# A nanobody against an actinomycete helix-turn-helix protein

The target, a helix-turn-helix protein from Actinomycetes: MVGGLARKTAPRDLARDPESWPDSAIDDVAARVVQAIARALALALEREKRSLRQVSTGSGVNRQAISDLLAGRCWPDIVTVARLEDFLAVPLYPRDGMRSTHQNRPSRSQGNPSQGTTK

The starting nanobody: QVQLQESGGGLVQPGGSLRLSCAASGFISELSVMSWVRQAPGEGREWVSSIHLLGGSIYYADSVKGRFTIARDNVKNTLYLLMDSLKSDDTAVYYCARRDISSPRGAYDYWGQGTQVTVSS

Modelled complex:
Amino acid sequence: MVGGLARKTAPRDLARDPESWPDSAIDDVAARVVQAIARALALALEREKRSLRQVSTGSGVNRQAISDLLAGRCWPDIVTVARLEDFLAVPLYPRDGMRSTHQNRPSRSQGNPSQGTTK
Amino acid sequence: QVQLQESGGGLVQPGGSLRLSCAASGFISELSVMSWVRQAPGEGREWVSSIHLLGGSIYYADSVKGRFTIARDNVKNTLYLLMDSLKSDDTAVYYCARRDISSPRGAYDYWGQGTQVTVSS
């Protein structure tokens, strides 16, 4: 029962201000997860200057599905998110966000420019 | 780098109409939100309207809904604001601005220089 009927409303329409998706407060816990995924994806694309077409080609995810996820028009399945994470090599699902807030450790204790083991 | 240039402002009578244009040069990503923001003398900036390039969703401030129309020409990379039924309260400098959809609302990274709209008898 739950899976079929409860998903008629798109994630962005569960936001208090759908016009500011994905930057709106959202009461629904599942929609907040989709919001976090959409924000992370949008940030990765903007930082890397990648087009939806490039990501679609590299990840194997249909371009419209990427567009719909970013816009909050659909509930993405786990396979879609996994393929995007694999291609982009950055987390999209919130990690540790399912726990309270040991967050995110500012105690990465690095004021230095962050870089993955570059030289 | 993106550069934005507004035009089409001027002096108009109450009830009149104007069309503002914002010509963009440089690459405008489809993840962009293009907006019109206005600032009356002595006031803070007030968001007017936005178009999300991803999917084409359009939004208006309540103060202009039904009177203003935002539009975009994808080929010319130009944003428009069609303003009808202008009132004295619409007098302001109108700015074209761009943000990435991942940025908070109001956190625009590119701004035009603005065009003056004056509504007076």

The site is largely helical, spanning target Pro18 to Pro22, Arg39 to Leu52, and Arg63 to Arg73. Numbering is sequential along each chain and follows no antibody scheme. All complexes here are models, and their binding outcomes are predicted rather than measured. Each candidate is built from and compared with the reference, the best design so far.

## The CDR loops against the helices

What does L54V in CDR2 do to the starting design?

Prediction: The modelled interface improves, and L54V is carried forward. The pose shifts, but valine rests against target Ser67 and Leu70 as leucine does. The shorter side chain may let the loop settle more comfortably.

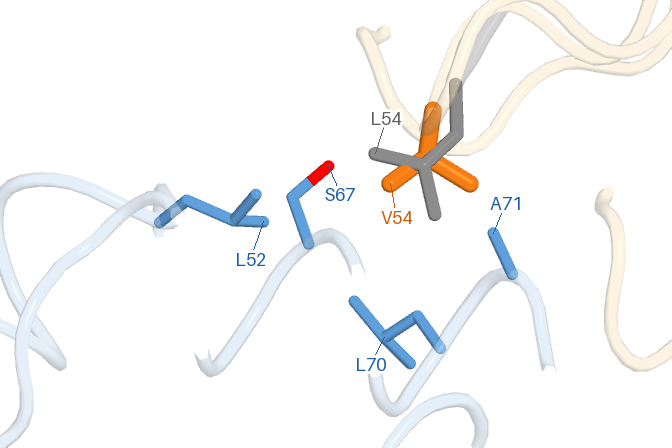
L54V, with the old side chain gray, the new one orange, and target Leu52, Ser67, Leu70 and Ala71 blue. Only one of the repeated predictions is pictured each time, with dashes for its possible hydrogen bonds; the text counts only contacts that most of the models share.

How does E30L in CDR1 fare?

Prediction: It is strongly disfavored by the calculation. Binder Glu30 lies against target Leu52, hydrogen-bonds to its backbone and forms a salt bridge with target Arg63. Leucine can make neither polar interaction, which may be why the candidate cannot be placed reliably.

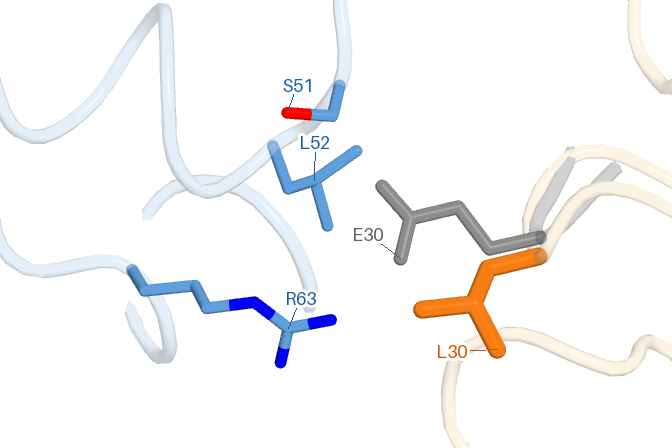
E30L laid onto the reference pose, near target Ser51, Leu52 and Arg63.

What follows from S102T in CDR3?

Prediction: This edit is predicted to strengthen binding greatly and joins the reference. Threonine keeps serine's packing against target Ala42 and Leu43 and adds a backbone hydrogen bond to target Arg39. Its extra methyl group probably fills space against the helix. Elsewhere, binder Leu31 reaches target Ala42, the binder's Gly55 backbone bonds to target Ser67, and binder Asp100 stops pressing against target Glu46.

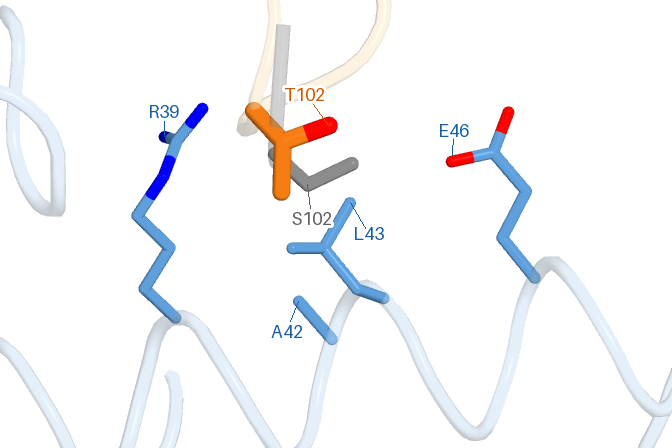
S102T beside target Arg39, Ala42, Leu43 and Glu46.

What happens when E30L is paired with V54I?

Prediction: The pair is predicted to destabilize the complex severely. No dependable arrangement replaces the one in which binder Glu30 holds target Leu52 and Arg63, and binder Val54 meets target Ser67 and Leu70. E30L could account for this alone, so isoleucine's effect remains unknown.

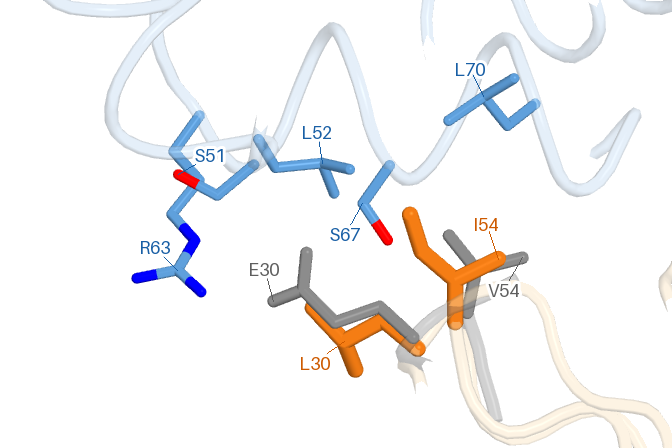
V54I and E30L laid onto the reference pose, with target Ser51, Leu52, Arg63, Ser67 and Leu70.

How do D100S and R105G, both in CDR3, compare with the reference?

Prediction: Together they are favored by the calculation, and both are kept. Binder Asp100 puts a negative charge near target Glu46, whereas serine hydrogen-bonds to it. Binder Thr102 also bonds to that glutamate, and binder Leu31 packs against it. Removing binder Arg105 sacrifices salt bridges to target Asp17 and Glu19, and binder Gly55 loses its bond to target Ser67. Relief of repulsion is a plausible explanation, but neither edit is tested alone.

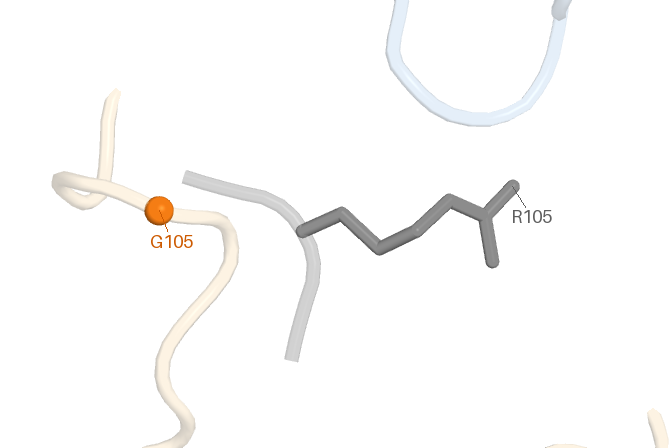
R105G, with the old binder laid onto the new pose and no target residue close enough to draw.

What is the effect of E30D?

Prediction: Binding is predicted to weaken. Aspartate keeps the charge but only grazes target Leu52, without glutamate's bond to that backbone or its salt bridge to target Arg63. Binder Gly55 regains its bond to target Ser67, apparently too little to compensate. Reach seems to matter here as well as charge.

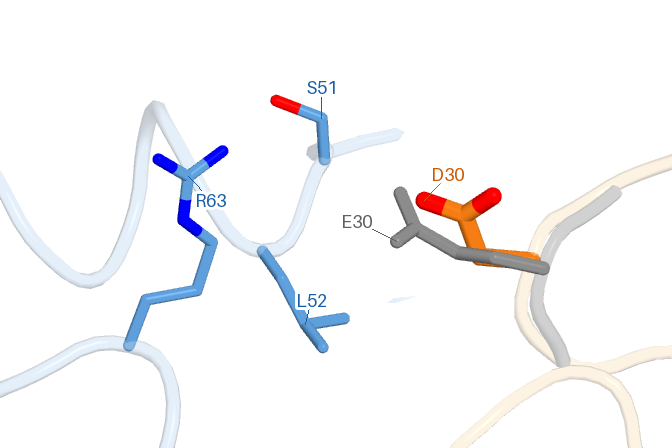
E30D near target Ser51, Leu52 and Arg63.

## CDR3 and CDR2 across the site

What does I101W do in CDR3?

Prediction: The modelled interface deteriorates sharply. Tryptophan retains isoleucine's contacts with target Pro22 and Ala42 and adds target Leu70, but the pose shifts. Binder Ser50 and His52 lose their hydrogen bonds to target Glu19, and binder Tyr59 leaves target Pro18. The large ring probably levers CDR2 out of position.

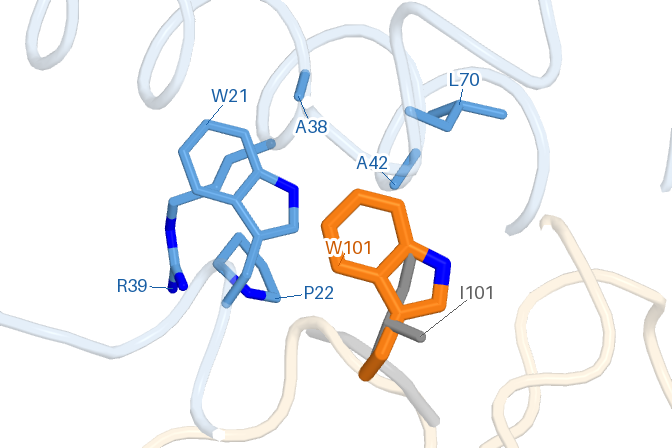
I101W among target Trp21, Pro22, Ala38, Arg39, Ala42 and Leu70.

How does a candidate carrying Y59H and T102Y fare?

Prediction: It is predicted to impair binding greatly. In the reference, binder Tyr59 covers target Pro18 and Glu19, while binder Thr102 nestles against target Arg39, Ala42 and Leu43 and bonds to Glu46. The candidate has no trustworthy placement. Tyrosine may be too bulky at position 102, although Y59H could contribute.

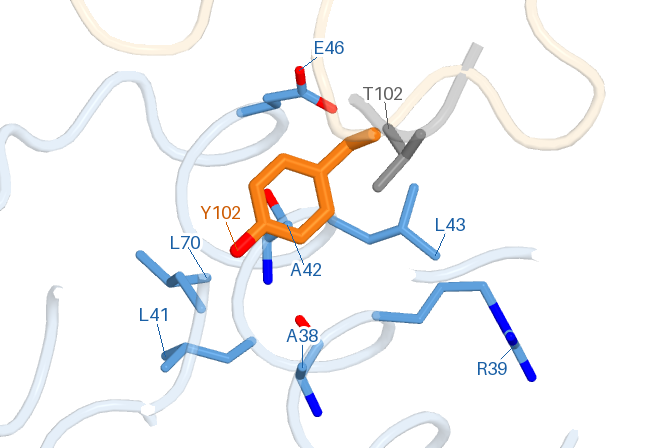
T102Y laid onto the reference pose, with target residues including Arg39, Ala42, Leu43 and Glu46.

What comes of G55V in CDR2?

Prediction: The calculation strongly disfavors it. Glycine's backbone hydrogen bond to target Arg73 gives way to valine packing against target Ala71. The binder shifts, gaining contacts through its Gln1, Phe27 and Ser29 but losing hydrogen bonds from its Glu30 to target Leu52 and from its Ser50 and His52 to target Glu19. The loop may need glycine's small size or backbone freedom.

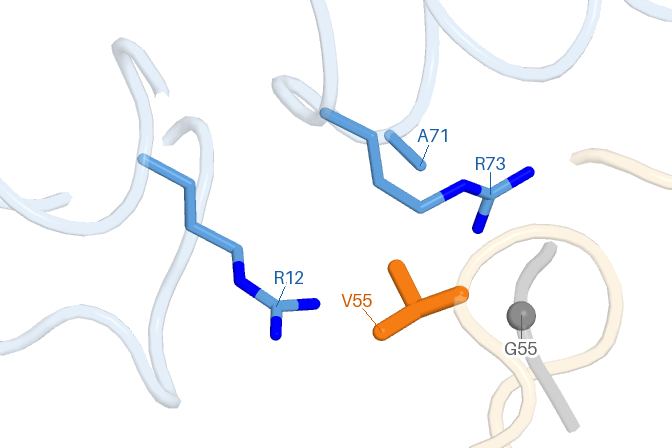
G55V near target Arg12, Ala71 and Arg73, with the old binder laid onto the new pose.

How does the complex respond to T102K?

Prediction: Binding is predicted to weaken greatly. Lysine might be expected to pair with target Glu46, yet it merely brushes target Asp23 and Ala42. Threonine's close packing and hydrogen bond both disappear, suggesting that a long, charged side chain fits this spot poorly.

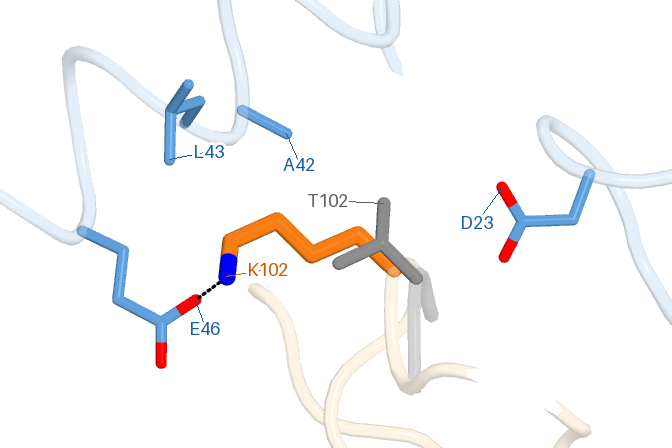
T102K near target Asp23, Ala42, Leu43 and Glu46, with the old binder laid onto the new pose.

What about S50H together with T102Y?

Prediction: This combination is predicted to destabilize the complex severely. Binder Ser50 and Thr102 hydrogen-bond to target Glu19 and Glu46 respectively in the reference, but with both replaced by rings, no credible binding mode emerges. Crowding is plausible at either position, and the two effects cannot be separated.

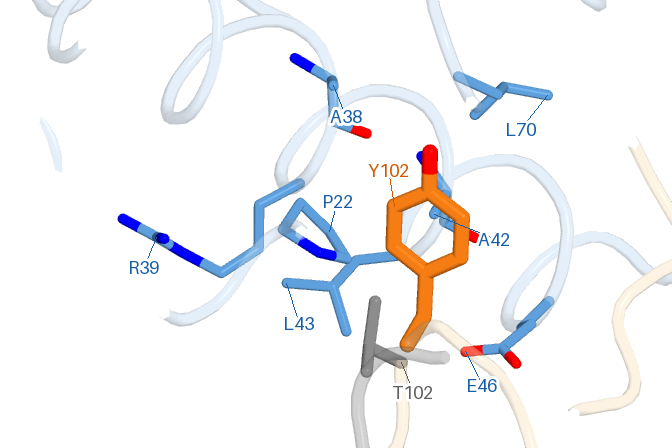
T102Y laid onto the reference pose, with target residues including Pro22, Ala42, Leu43 and Glu46.

## Near target Arg73 and Leu45

What does G56Y do in CDR2?

Prediction: The modelled interface is essentially unchanged. Binder Gly56 only skims target Arg73, and tyrosine finds no lasting partner, so the ring probably lies outside the interface. The reference stays as it is.

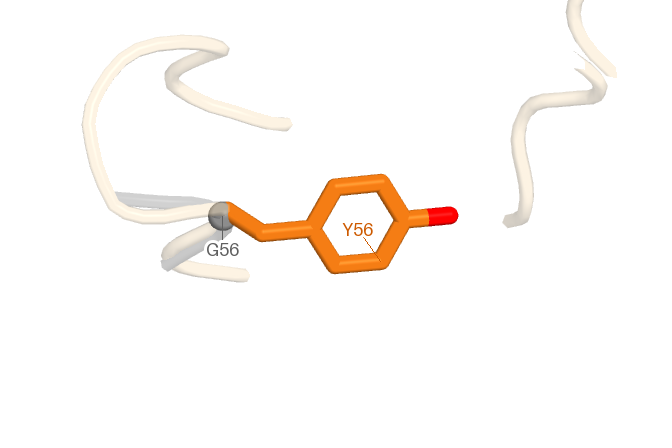
G56Y, with the old binder laid onto the new pose and no target residue close enough to draw.

And G56D at the same position?

Prediction: It is neither favored nor disfavored by the calculation, and is not kept. Despite its complementary charge, aspartate makes only glancing contact with target Arg73, as glycine does. A nearby opposite charge does not guarantee a salt bridge.

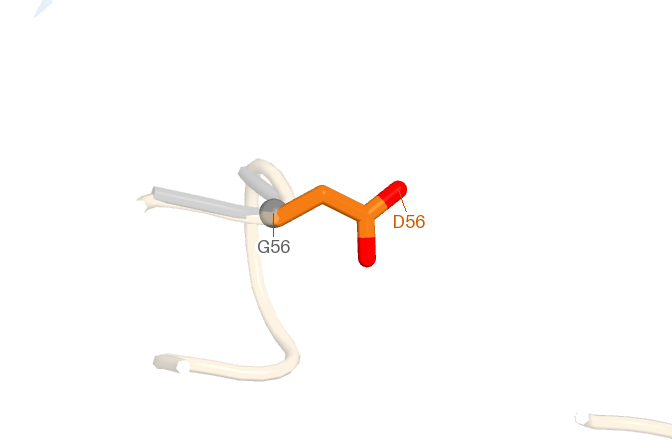
G56D, with the old binder laid onto the new pose and no target residue within drawing range.

How does L31Y in CDR1 compare?

Prediction: Predicted binding stays about the same, so leucine remains. Binder Leu31 sits against target Ala42, Leu45, Glu46 and Leu70. Tyrosine trades target Ala42 for Leu52 and hydrogen-bonds to the target backbone at Arg50 and Leu52. In the shifted pose, binder Tyr59 bonds to the backbone of target Pro18, but binder Glu30 loses its salt bridge to target Arg63. Gains and losses may cancel.

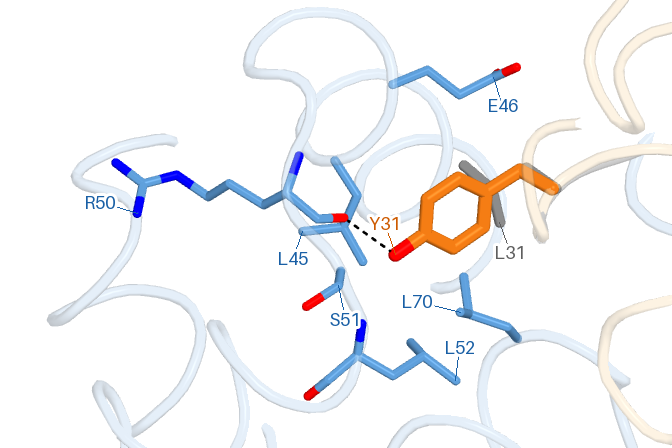
L31Y near target Leu45, Glu46, Arg50, Ser51, Leu52 and Leu70, with the old binder laid onto the new pose.

## Around target Glu19 and Arg12

What results from Y59T with R99H?

Prediction: The modelled interface deteriorates greatly. Threonine keeps tyrosine's contact with target Glu19 but not Pro18, and histidine loses both of arginine's links to that glutamate, a salt bridge and a bond to its backbone. As the pose shifts, binder Ser50, His52 and Thr102 lose hydrogen bonds, although binder Arg98 gains a salt bridge to target Glu46. Disruption around target Glu19 is a likely cause, with each edit's share unknown.

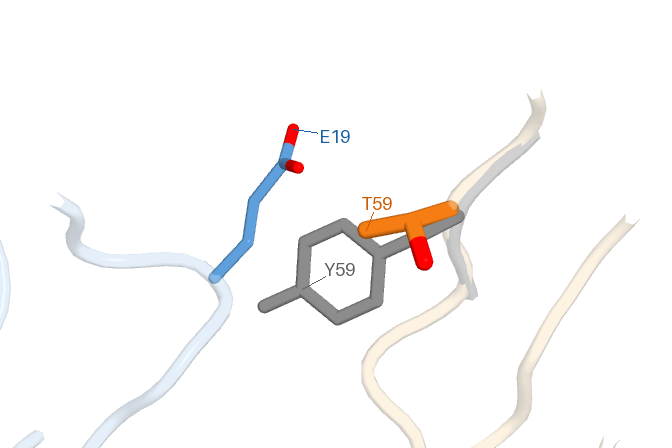
Y59T beside target Glu19, with the old binder laid onto the new pose.

What is expected of H52M in CDR2?

Prediction: It is predicted to impair binding severely. Methionine exchanges histidine's hydrogen bond to the target Glu19 backbone for packing against target Trp21 and Ala71. That glutamate also loses its hydrogen bond from binder Ser50 and its salt bridge with binder Arg99, while binder Gly55 gains a backbone bond to target Ser67. Hydrophobic contact seems a poor substitute for this polar network.

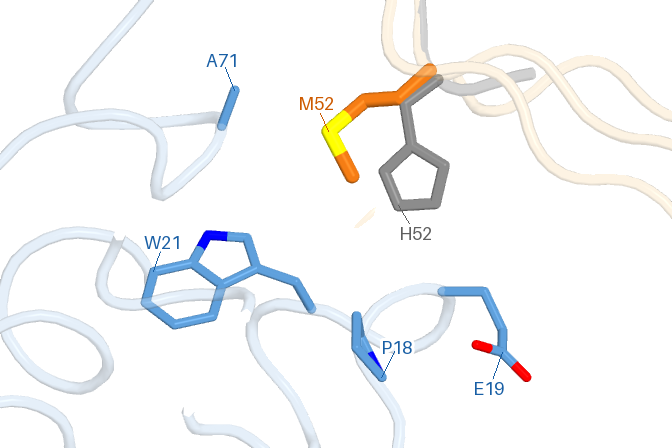
H52M among target Pro18, Glu19, Trp21 and Ala71.

How does S57A in CDR2 fare?

Prediction: The predicted stability of the complex hardly changes, and serine stays. Alanine gives up the hydrogen bond to target Arg12, and binder Glu30 loses its bond to the target Leu52 backbone. The contacts do not explain why these losses cost so little.

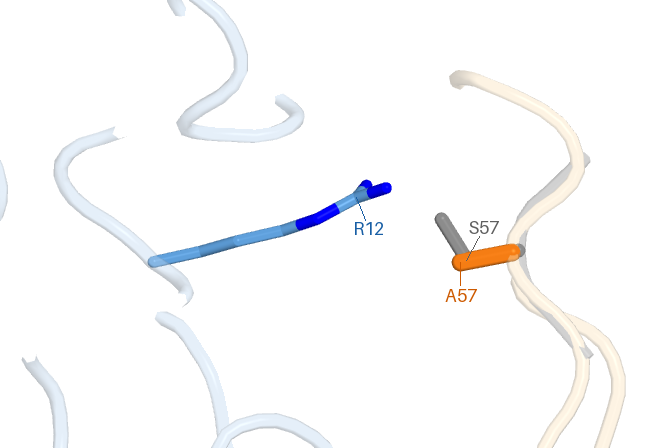
S57A beside target Arg12, with the old binder laid onto the new pose.

## The whole interface

The best design carries L54V, D100S, S102T and R105G, and the calculation strongly favors it over the start.

Its sequence: QVQLQESGGGLVQPGGSLRLSCAASGFISELSVMSWVRQAPGEGREWVSSIHLVGGSIYYADSVKGRFTIARDNVKNTLYLLMDSLKSDDTAVYYCARRSITSPGGAYDYWGQGTQVTVSS

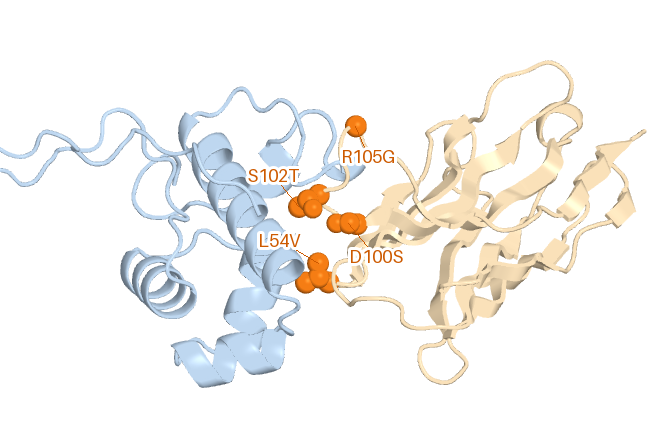
The final complex, with the target pale blue, the binder pale orange and side chains that differ from the start as orange spheres.

The predictions favor a binder that surrounds target Glu19 with polar partners, namely its own Ser50, His52 and Arg99, with Tyr59 packed alongside. Against the helix bearing target Ala42 and Glu46, they favor isoleucine at binder position 101 and a compact threonine at 102. Neutral serine at 100 is favored in combination with glycine at 105.

Elsewhere on the binder, the models prefer glutamate's length and charge at 30, valine over leucine at 54, and glycine at 55, while positions 31, 56 and 57 tolerate the replacements tried. They argue against bulky or long side chains at 101 and 102, and against new hydrophobic contacts that come at the expense of the hydrogen bonds around target Glu19.